Q: The target is an acetyltransferase from Thermoprotei, possibly a single domain of it: MKIIIDGDCEAPLVLLDRYISFFGEVDPVKGIVKPENIHIGGKALVFKGSRGSTVGSYIIYALKYYGHRPACFIVKEAEPILISGCVLADIPLFIARDYDYLVQLVSSIRNGVVRHVRGEEYVEIKEL

The starting nanobody, numbered sequentially along its chain, is: QVQLVESGGGSVQAGGSLRLSCAASGSLSSLKELAWFRQAPGKGREGVAVIGLRTNYADAVKGRFTISQDNAKNTLYLQMNSLKPEDTAMYYCAARNNIRLFPEKEFDTDMEYWGQGTQVTVSS

The predicted pose of the binder on its target:
């Protein structure tokens, strides 16, 4: 695991095992990712990374503006658009060095919680 | 709380085998990670094997040692084959109730429960 933007995260874990186009697939007013209609505000979101338009950074910021800031992101890879959006929205951003292992782990637990405190060299995953 | 007690240590000639056992007072099956660590005189405590979602071994023991658990007996095992003098150490059973994702470590010495250790001595 690599820390791109450090910060505290203690939140329910949500898995979307794909790339997300924030401009096309995220409604920042409702705080949901389409087509799954999954609410991501206050969640630790595990996904492959962002793709698509440079406007995606502003959609990520809009999540914070409308009160749906995700608690943190854990990704396979982080492109500049995702990083810029997370800086603007103050979203902690982590890269999983073994993303496929992380997906397997998360898929085997029902009520996962991510816990990380700024400065710790690890991210914890607990099952409730 | 979980209490861990190791047994099965002793002296053996190089090339020999030993099986370490770790008896638990609480349920091992409810814990997320179970591990064996070792500490040679004058050295730091190092990871040997861990069982959780995946099983991992230190490079120095890979192919020679096998970690396993028997939930019916509530016991963690370490089968040690082809022992070398370099394997001489105090061996500790350890466990914790969560999983940690590290940048570069295979083994985390900040475990929640520790046994008191069992001595393994391998003579040439």
């Amino acid at each position: 695991m690599k820390i791109i933007i450090d910060g505290d995260c203690e939140a329910p874990l949500v898995l979307l095992d794909r790339y997300i186009s924030f401009f096309g697939e995220v409604d920042p007013v409702k705080g949901i990712v389409k087509p799954e209609n999954i609410h991501i505000g206050g969640k630790a979101l595990v996904f492959k990374g962002s793709r698509g338009s440079t406007v995606g950074s502003y959609i990520i910021y809009a999540l914070k503006y409308y009160g749906h800031r995700p608690a943190c992101f854990i990704v396979k890879e982080a492109e500049p658009i995702l990083i810029s959006g997370c800086v603007l929205a103050d979203i902690p951003l982590f890269i999983a060095r073994d993303y496929d292992y992380l997906v397997q782990l998360v898929s085997s637990i029902r009520n996962g919680v991510v816990r990380h405190v700024r400065g710790e060299e690890y991210v914890e995953i607990k099952e409730l | 709380q979980v209490q861990l007690v190791e047994s099965g240590g002793g002296s053996v000639q190089a090339g020999g085998s030993l099986r370490l056992s770790c008896a638990a007072s609480g349920s091992l099956s409810s814990l997320k990670e179970l591990a064996w660590f070792r500490q040679a005189p004058g050295k730091g405590r190092e990871g040997v094997a861990v069982i959780g979602l995946r099983t991992n071994y230190a490079d120095a023991v890979k192919g020679r040692f096998t970690i396993s658990q028997d939930n019916a007996k509530n016991t963690l095992y370490l089968q040690m084959n082809s022992l070398k003098p370099e394997d001489t150490a105090m061996y500790y059973c350890a466990a914790r109730n969560n999983i940690r994702l590290f940048p570069e470590k295979e083994f985390d010495t900040d475990m929640e429960y520790w046994g008191q250790g069992t001595q393994v001595t391998v003579s040439s």

All structures and binding effects here are computed, not measured.

What does R54E+F102S, in the binder's CDR2 and CDR3, do?

A: It is predicted to be harmful. The mutant reverses a charge at position 54 and replaces an aromatic ring with a small polar group at 102. Neither it nor the starting design has a reliable modelled position on the target, so contacts cannot explain the loss. The starting design remains the current lead.

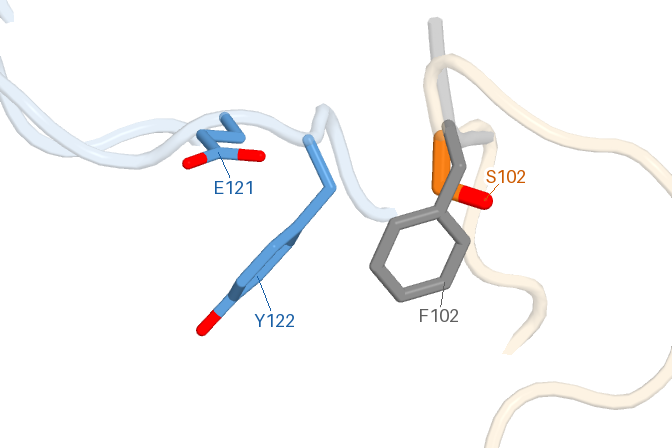
F102S is shown with target Glu121 and Tyr122; in the close-ups, the old side chain is gray, the new one orange and the target's residues blue. Only one of the repeated predictions is pictured each time, with dashes for its possible hydrogen bonds; the text counts only contacts that most of the models share.

Q: What about I99T, in CDR3?

A: Predicted binding is essentially unchanged. Threonine keeps isoleucine's branched shape but is smaller and more polar. The placement on the target is still uncertain, so this says little about what position 99 needs. Ile99 stays.

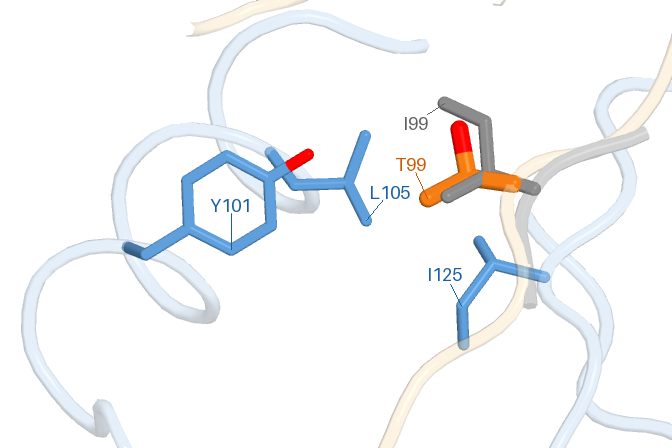
I99T is shown with target Tyr101, Leu105 and Ile125.

Q: How does K32R+R54F, in CDR1 and CDR2, fare?

A: It comes out behind in the prediction. Position 32 keeps its positive charge, while 54 trades its charge for an aromatic ring. Without a dependable model of the complex, the loss cannot be traced to either mutation, and neither is kept.

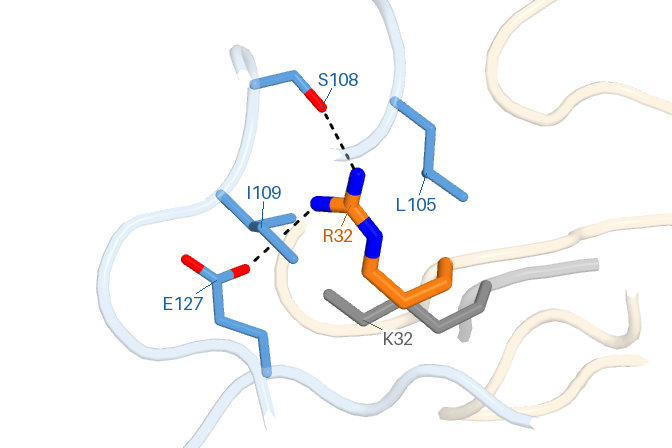
K32R is shown with target Leu105, Ser108, Ile109 and Glu127.

Q: And L53I+R100G, in CDR2 and CDR3?

A: Predicted affinity is lower. Isoleucine moves the branch point of side chain 53, and glycine removes a long, charged side chain from 100 while loosening the backbone. There are again no trustworthy contacts to compare, and the starting design is still the current lead.

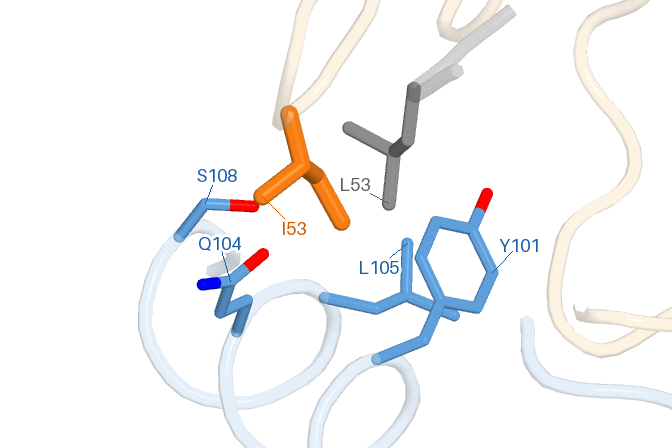
L53I is shown with target Tyr101, Gln104, Leu105 and Ser108.

Q: What happens with P103Y, in CDR3?

A: This mutation is predicted to be helpful, and the binder now takes up a well-defined position. The new Tyr103 rests against target Met1 and Lys2 and makes a backbone hydrogen bond to target Arg97. Proline restricts the backbone and has no amide hydrogen to donate, so replacing it may let the loop fit the target, while the ring supplies a broad packing surface. The P103Y mutant becomes the current lead.

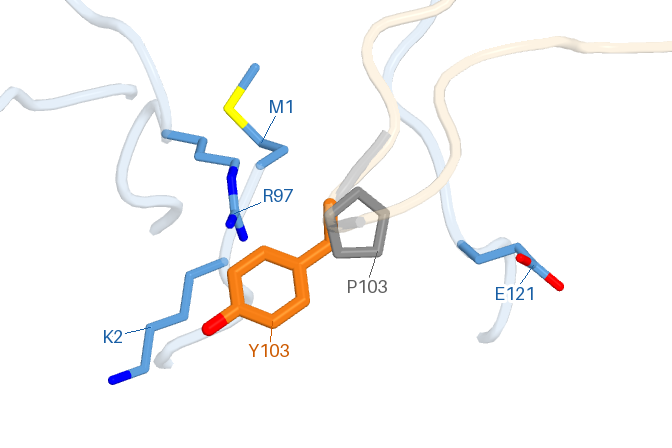
P103Y is shown with target Met1, Lys2, Arg97 and Glu121.

Q: What is the effect of R54Q, in CDR2?

A: It is predicted to be harmless, with no real gain. Binder Arg54 forms a salt bridge with target Asp98 and lies against target Tyr101; glutamine keeps only the tyrosine contact. Binder Leu53 also loses touch with target Gln104, and binder Leu101 with target Tyr101. The salt bridge therefore appears dispensable, perhaps because water competes for both charges. Arg54 stays.

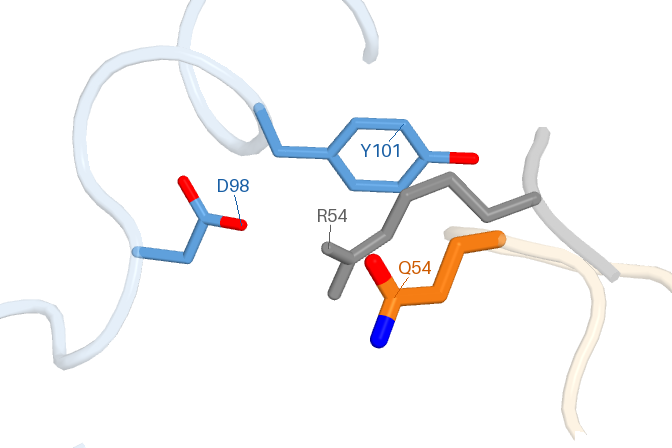
R54Q is shown with target Asp98 and Tyr101.

Q: How about L53Q+R54K, both in CDR2?

A: The pair is computed to be unfavorable, and the binder's placement becomes uncertain again. In the current lead, Leu53 sits against Tyr101, Gln104 and Leu105 on a target helix, a largely nonpolar surface that would suit glutamine poorly. Since position 54 tolerates losing its charge altogether, L53Q is the likelier cause, though it is not tested alone. Both mutations are dropped.

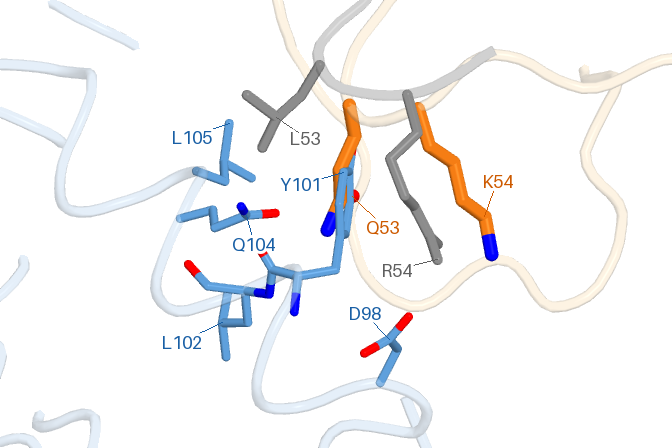
L53Q+R54K is shown with the mutant laid onto the earlier design's pose, beside target Asp98, Tyr101, Leu102, Gln104 and Leu105.

Q: What does I99V+K105P, both in CDR3, do?

A: Predicted binding stays about the same. Like isoleucine, Val99 touches target Leu105 and pairs its backbone with target Ile125. Binder Lys105 only grazes target Glu121, whereas proline there leans on target Arg97. Meanwhile, binder Asn98 loses its hydrogen bond to target Glu124, and binder Phe102 its contact with Glu121. Gains and losses may cancel, and the current lead is unchanged.

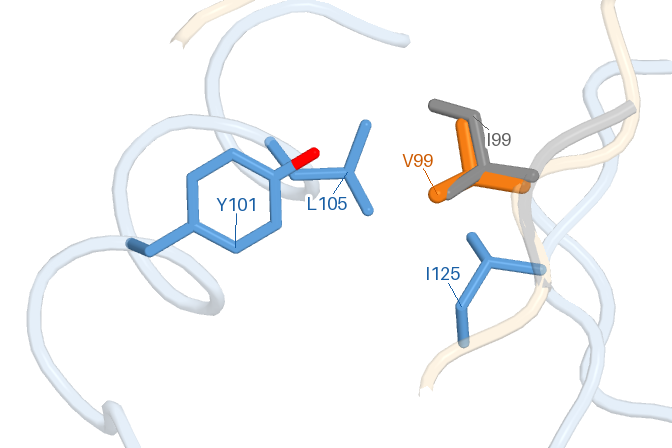
I99V is shown with target Tyr101, Leu105 and Ile125.

Q: And N56F+I99V, in CDR2 and CDR3?

A: Predicted affinity is higher. The mutated residues' own contacts do not explain why: position 56 has no lasting contact with the target before or after, and Val99 does what isoleucine did.

The differences lie elsewhere. Binder Glu33 gains a hydrogen bond to target Tyr101, and binder Leu101 a backbone-to-backbone bond with target Met1. Binder Lys32 stops packing against target Glu127, and Asn98 loses its bond to target Glu124. A small shift of the loops may be responsible, but neither mutation can be credited alone. Both join P103Y in the current lead.

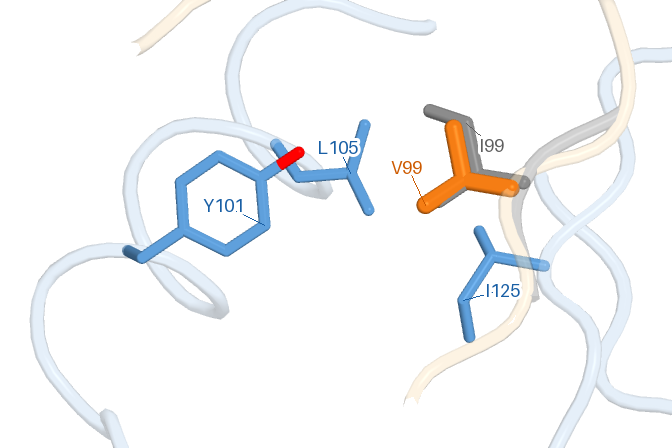
I99V is shown with target Tyr101, Leu105 and Ile125.

Q: What comes of R100V+Y103F, both in CDR3?

A: Predicted binding is sharply reduced, and the model no longer settles on a position for the binder. In the current lead, Arg100 lies along target Tyr122 and Glu124 and forms a salt bridge with that glutamate. Valine has neither the reach nor the charge for this. Phenylalanine keeps the ring that meets target Met1, Lys2 and Arg97, but lacks the hydroxyl. Losing the arginine is the larger chemical change, yet either mutation could contribute. Neither is kept.

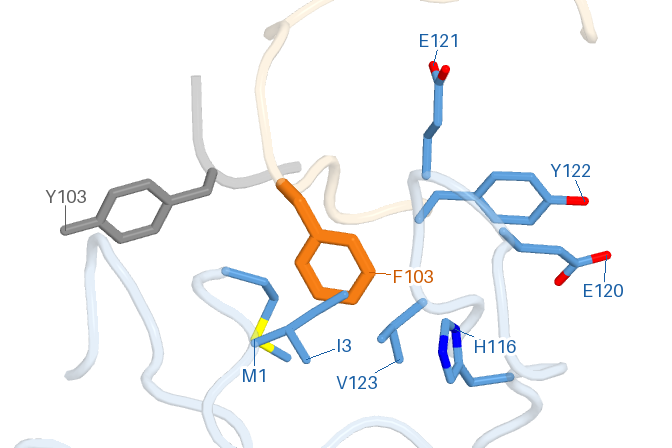
Y103F is shown with target Met1, Ile3, His116, Glu120, Glu121, Tyr122 and Val123.

Q: How does L101G+Y103E, also in CDR3, turn out?

A: It falls far behind in the prediction, with no reliable placement. Binder Leu101 fits against target Met1, Tyr101 and Ile125, and its backbone bonds with those of Met1 and Val123. Glycine removes the hydrophobic side chain and may make that stretch too flexible to pair well. Glutamate at 103 might seem suited to target Lys2 and Arg97, but it gives up tyrosine's flat packing surface. The two effects cannot be separated, and the current lead stands.

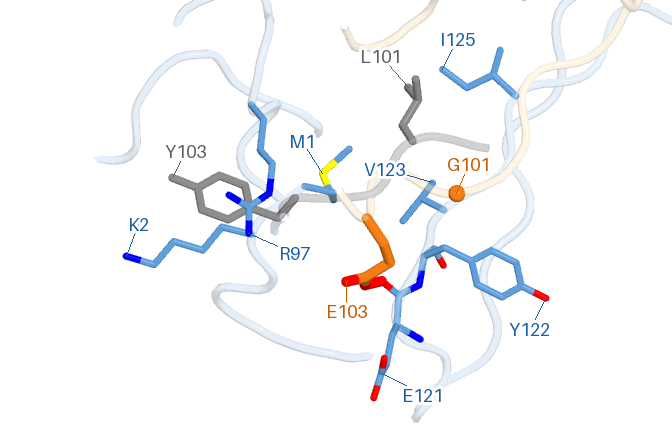
L101G+Y103E is shown with target Met1, Lys2, Arg97, Glu121, Tyr122, Val123 and Ile125.

Q: What about F102G+Y103D, in the same loop?

A: This mutant is predicted to be harmful. Binder Phe102 packs against target Glu121 and Tyr122 and shares a backbone hydrogen bond with Met1; glycine only brushes those residues. Asp103 holds no lasting contact, despite the positive target residues that tyrosine reaches, and binder Leu101 also loses its backbone bond with Met1. The two rings together probably hold this part of the loop against the target, and both stay.

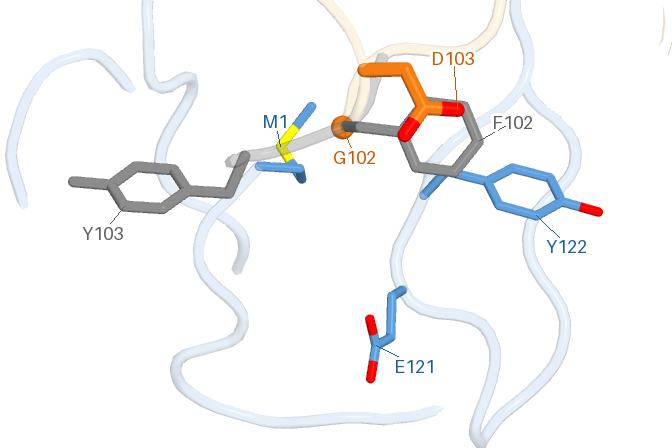
F102G+Y103D is shown with the old binder laid onto the new pose, beside target Met1, Glu121 and Tyr122.

Q: What does N98S+M111R, both in CDR3, do?

A: It is computed to be favorable. Ser98 keeps asparagine's contacts with target Glu124 and Lys126 and adds a hydrogen bond to Glu124, which its short hydroxyl side chain may be better placed to make. Position 111 stays out of steady contact as either residue.

CDR1 changes too: binder Ser30 gains backbone and side-chain hydrogen bonds to target Glu127, and binder Leu31 reaches target Leu105. In exchange, the binder loses Lys32's salt bridge with Glu127, Glu33's bond to target Tyr101 and Leu101's backbone bond with Met1. Serine offers the more direct explanation, but an indirect effect of Arg111 remains possible. Both enter the current lead.

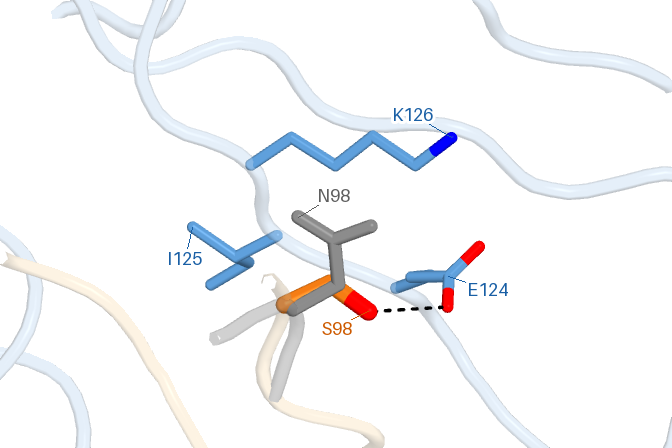
N98S is shown with target Glu124, Ile125 and Lys126.

Q: And S98F+F102V, again in CDR3?

A: Predicted affinity is much lower. Phe98 still touches target Glu124 but cannot hydrogen-bond through its side chain, and it loses target Lys126. Val102 keeps only the contact with target Tyr122, giving up Glu121 and the backbone bond with Met1.

Binder Lys32 regains its salt bridge, but Ser30's bonds to target Glu127 and Leu31's contact with target Leu105 disappear. Binder Asp110 also ends up near Glu124, bringing like charges together. A bulky residue at 98 and a smaller one at 102 plausibly disturb the loop's fit, and neither is kept.

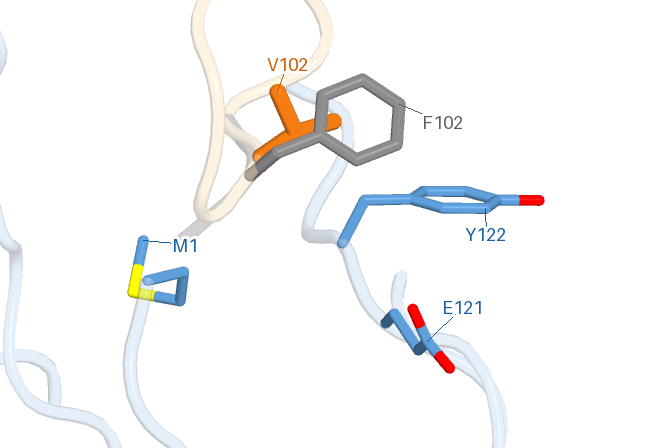
F102V is shown with target Met1, Glu121 and Tyr122.

Q: What is the result of L31F+L101F, in CDR1 and CDR3?

A: Predicted binding is reduced. Binder Leu31 nestles among target Leu105, Ile109, Ile125, Lys126 and Glu127, with a backbone hydrogen bond to Glu127; phenylalanine there keeps no stable contact. Ser30's bonds to Glu127 go as well, although Lys32's salt bridge returns. By contrast, binder Phe101 retains all of leucine's contacts and adds target Leu102. This suggests that the ring fits poorly at 31, though neither mutation is tested alone. The current lead keeps both leucines.

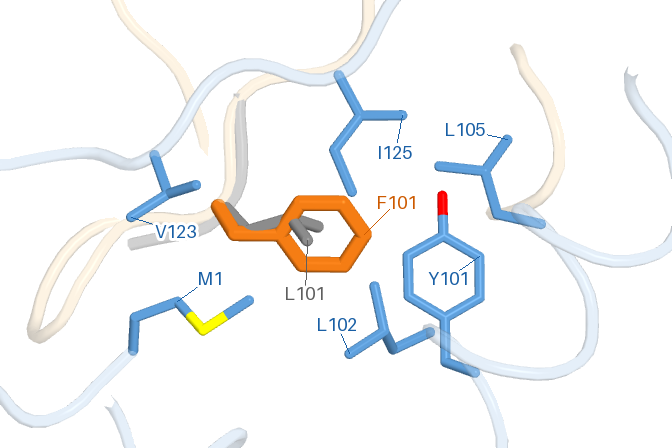
L101F is shown with target Met1, Tyr101, Leu102, Leu105, Val123 and Ile125.

Q: Which design is best overall?

A: It is the one carrying N56F+N98S+I99V+P103Y+M111R. It comes out far ahead of the starting design in the prediction, with moderate confidence in the modelled interface. Its sequence is: QVQLVESGGGSVQAGGSLRLSCAASGSLSSLKELAWFRQAPGKGREGVAVIGLRTFYADAVKGRFTISQDNAKNTLYLQMNSLKPEDTAMYYCAARNSVRLFYEKEFDTDREYWGQGTQVTVSS

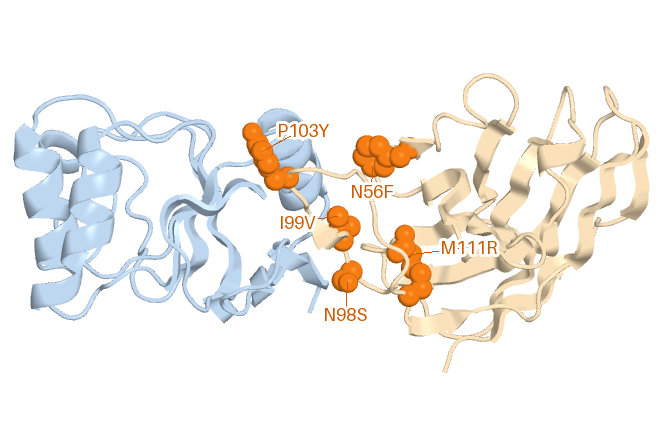
The whole final complex is shown with the target pale blue, the binder pale orange and the side chains that differ from the start as orange spheres.

Q: What does this target want from a binder?

A: The predictions favor a CDR3 that runs along the target's last strand and reaches its N-terminus. Binder positions 99, 101 and 102 pair backbone to backbone with target Ile125, Val123 and Met1, respectively. Valine or isoleucine suits 99, and a sizeable hydrophobic residue suits 101, both facing target Leu105. Serine at 98 and arginine at 100 complement target Glu124. Aromatic rings are favored at 102, against target Glu121 and Tyr122, and at 103, against Met1, Lys2 and Arg97. Tyrosine at 103 is the one gain that a single mutation isolates.

Around this core, binder Leu31 and Leu53 cover the target helix around Leu105, Ser30 bonds to target Glu127, and binder Lys105 and Glu106 engage target Arg97. The salt bridge from binder Arg54 appears optional, and Phe56 and Arg111 have no clear role in contact.

The predictions argue against proline at 103. With the caution that the other unfavorable mutations come in pairs, they also argue against acidic residues at 103, small side chains at 100 to 102, bulky rings at 31 or 98, and a polar replacement for Leu53.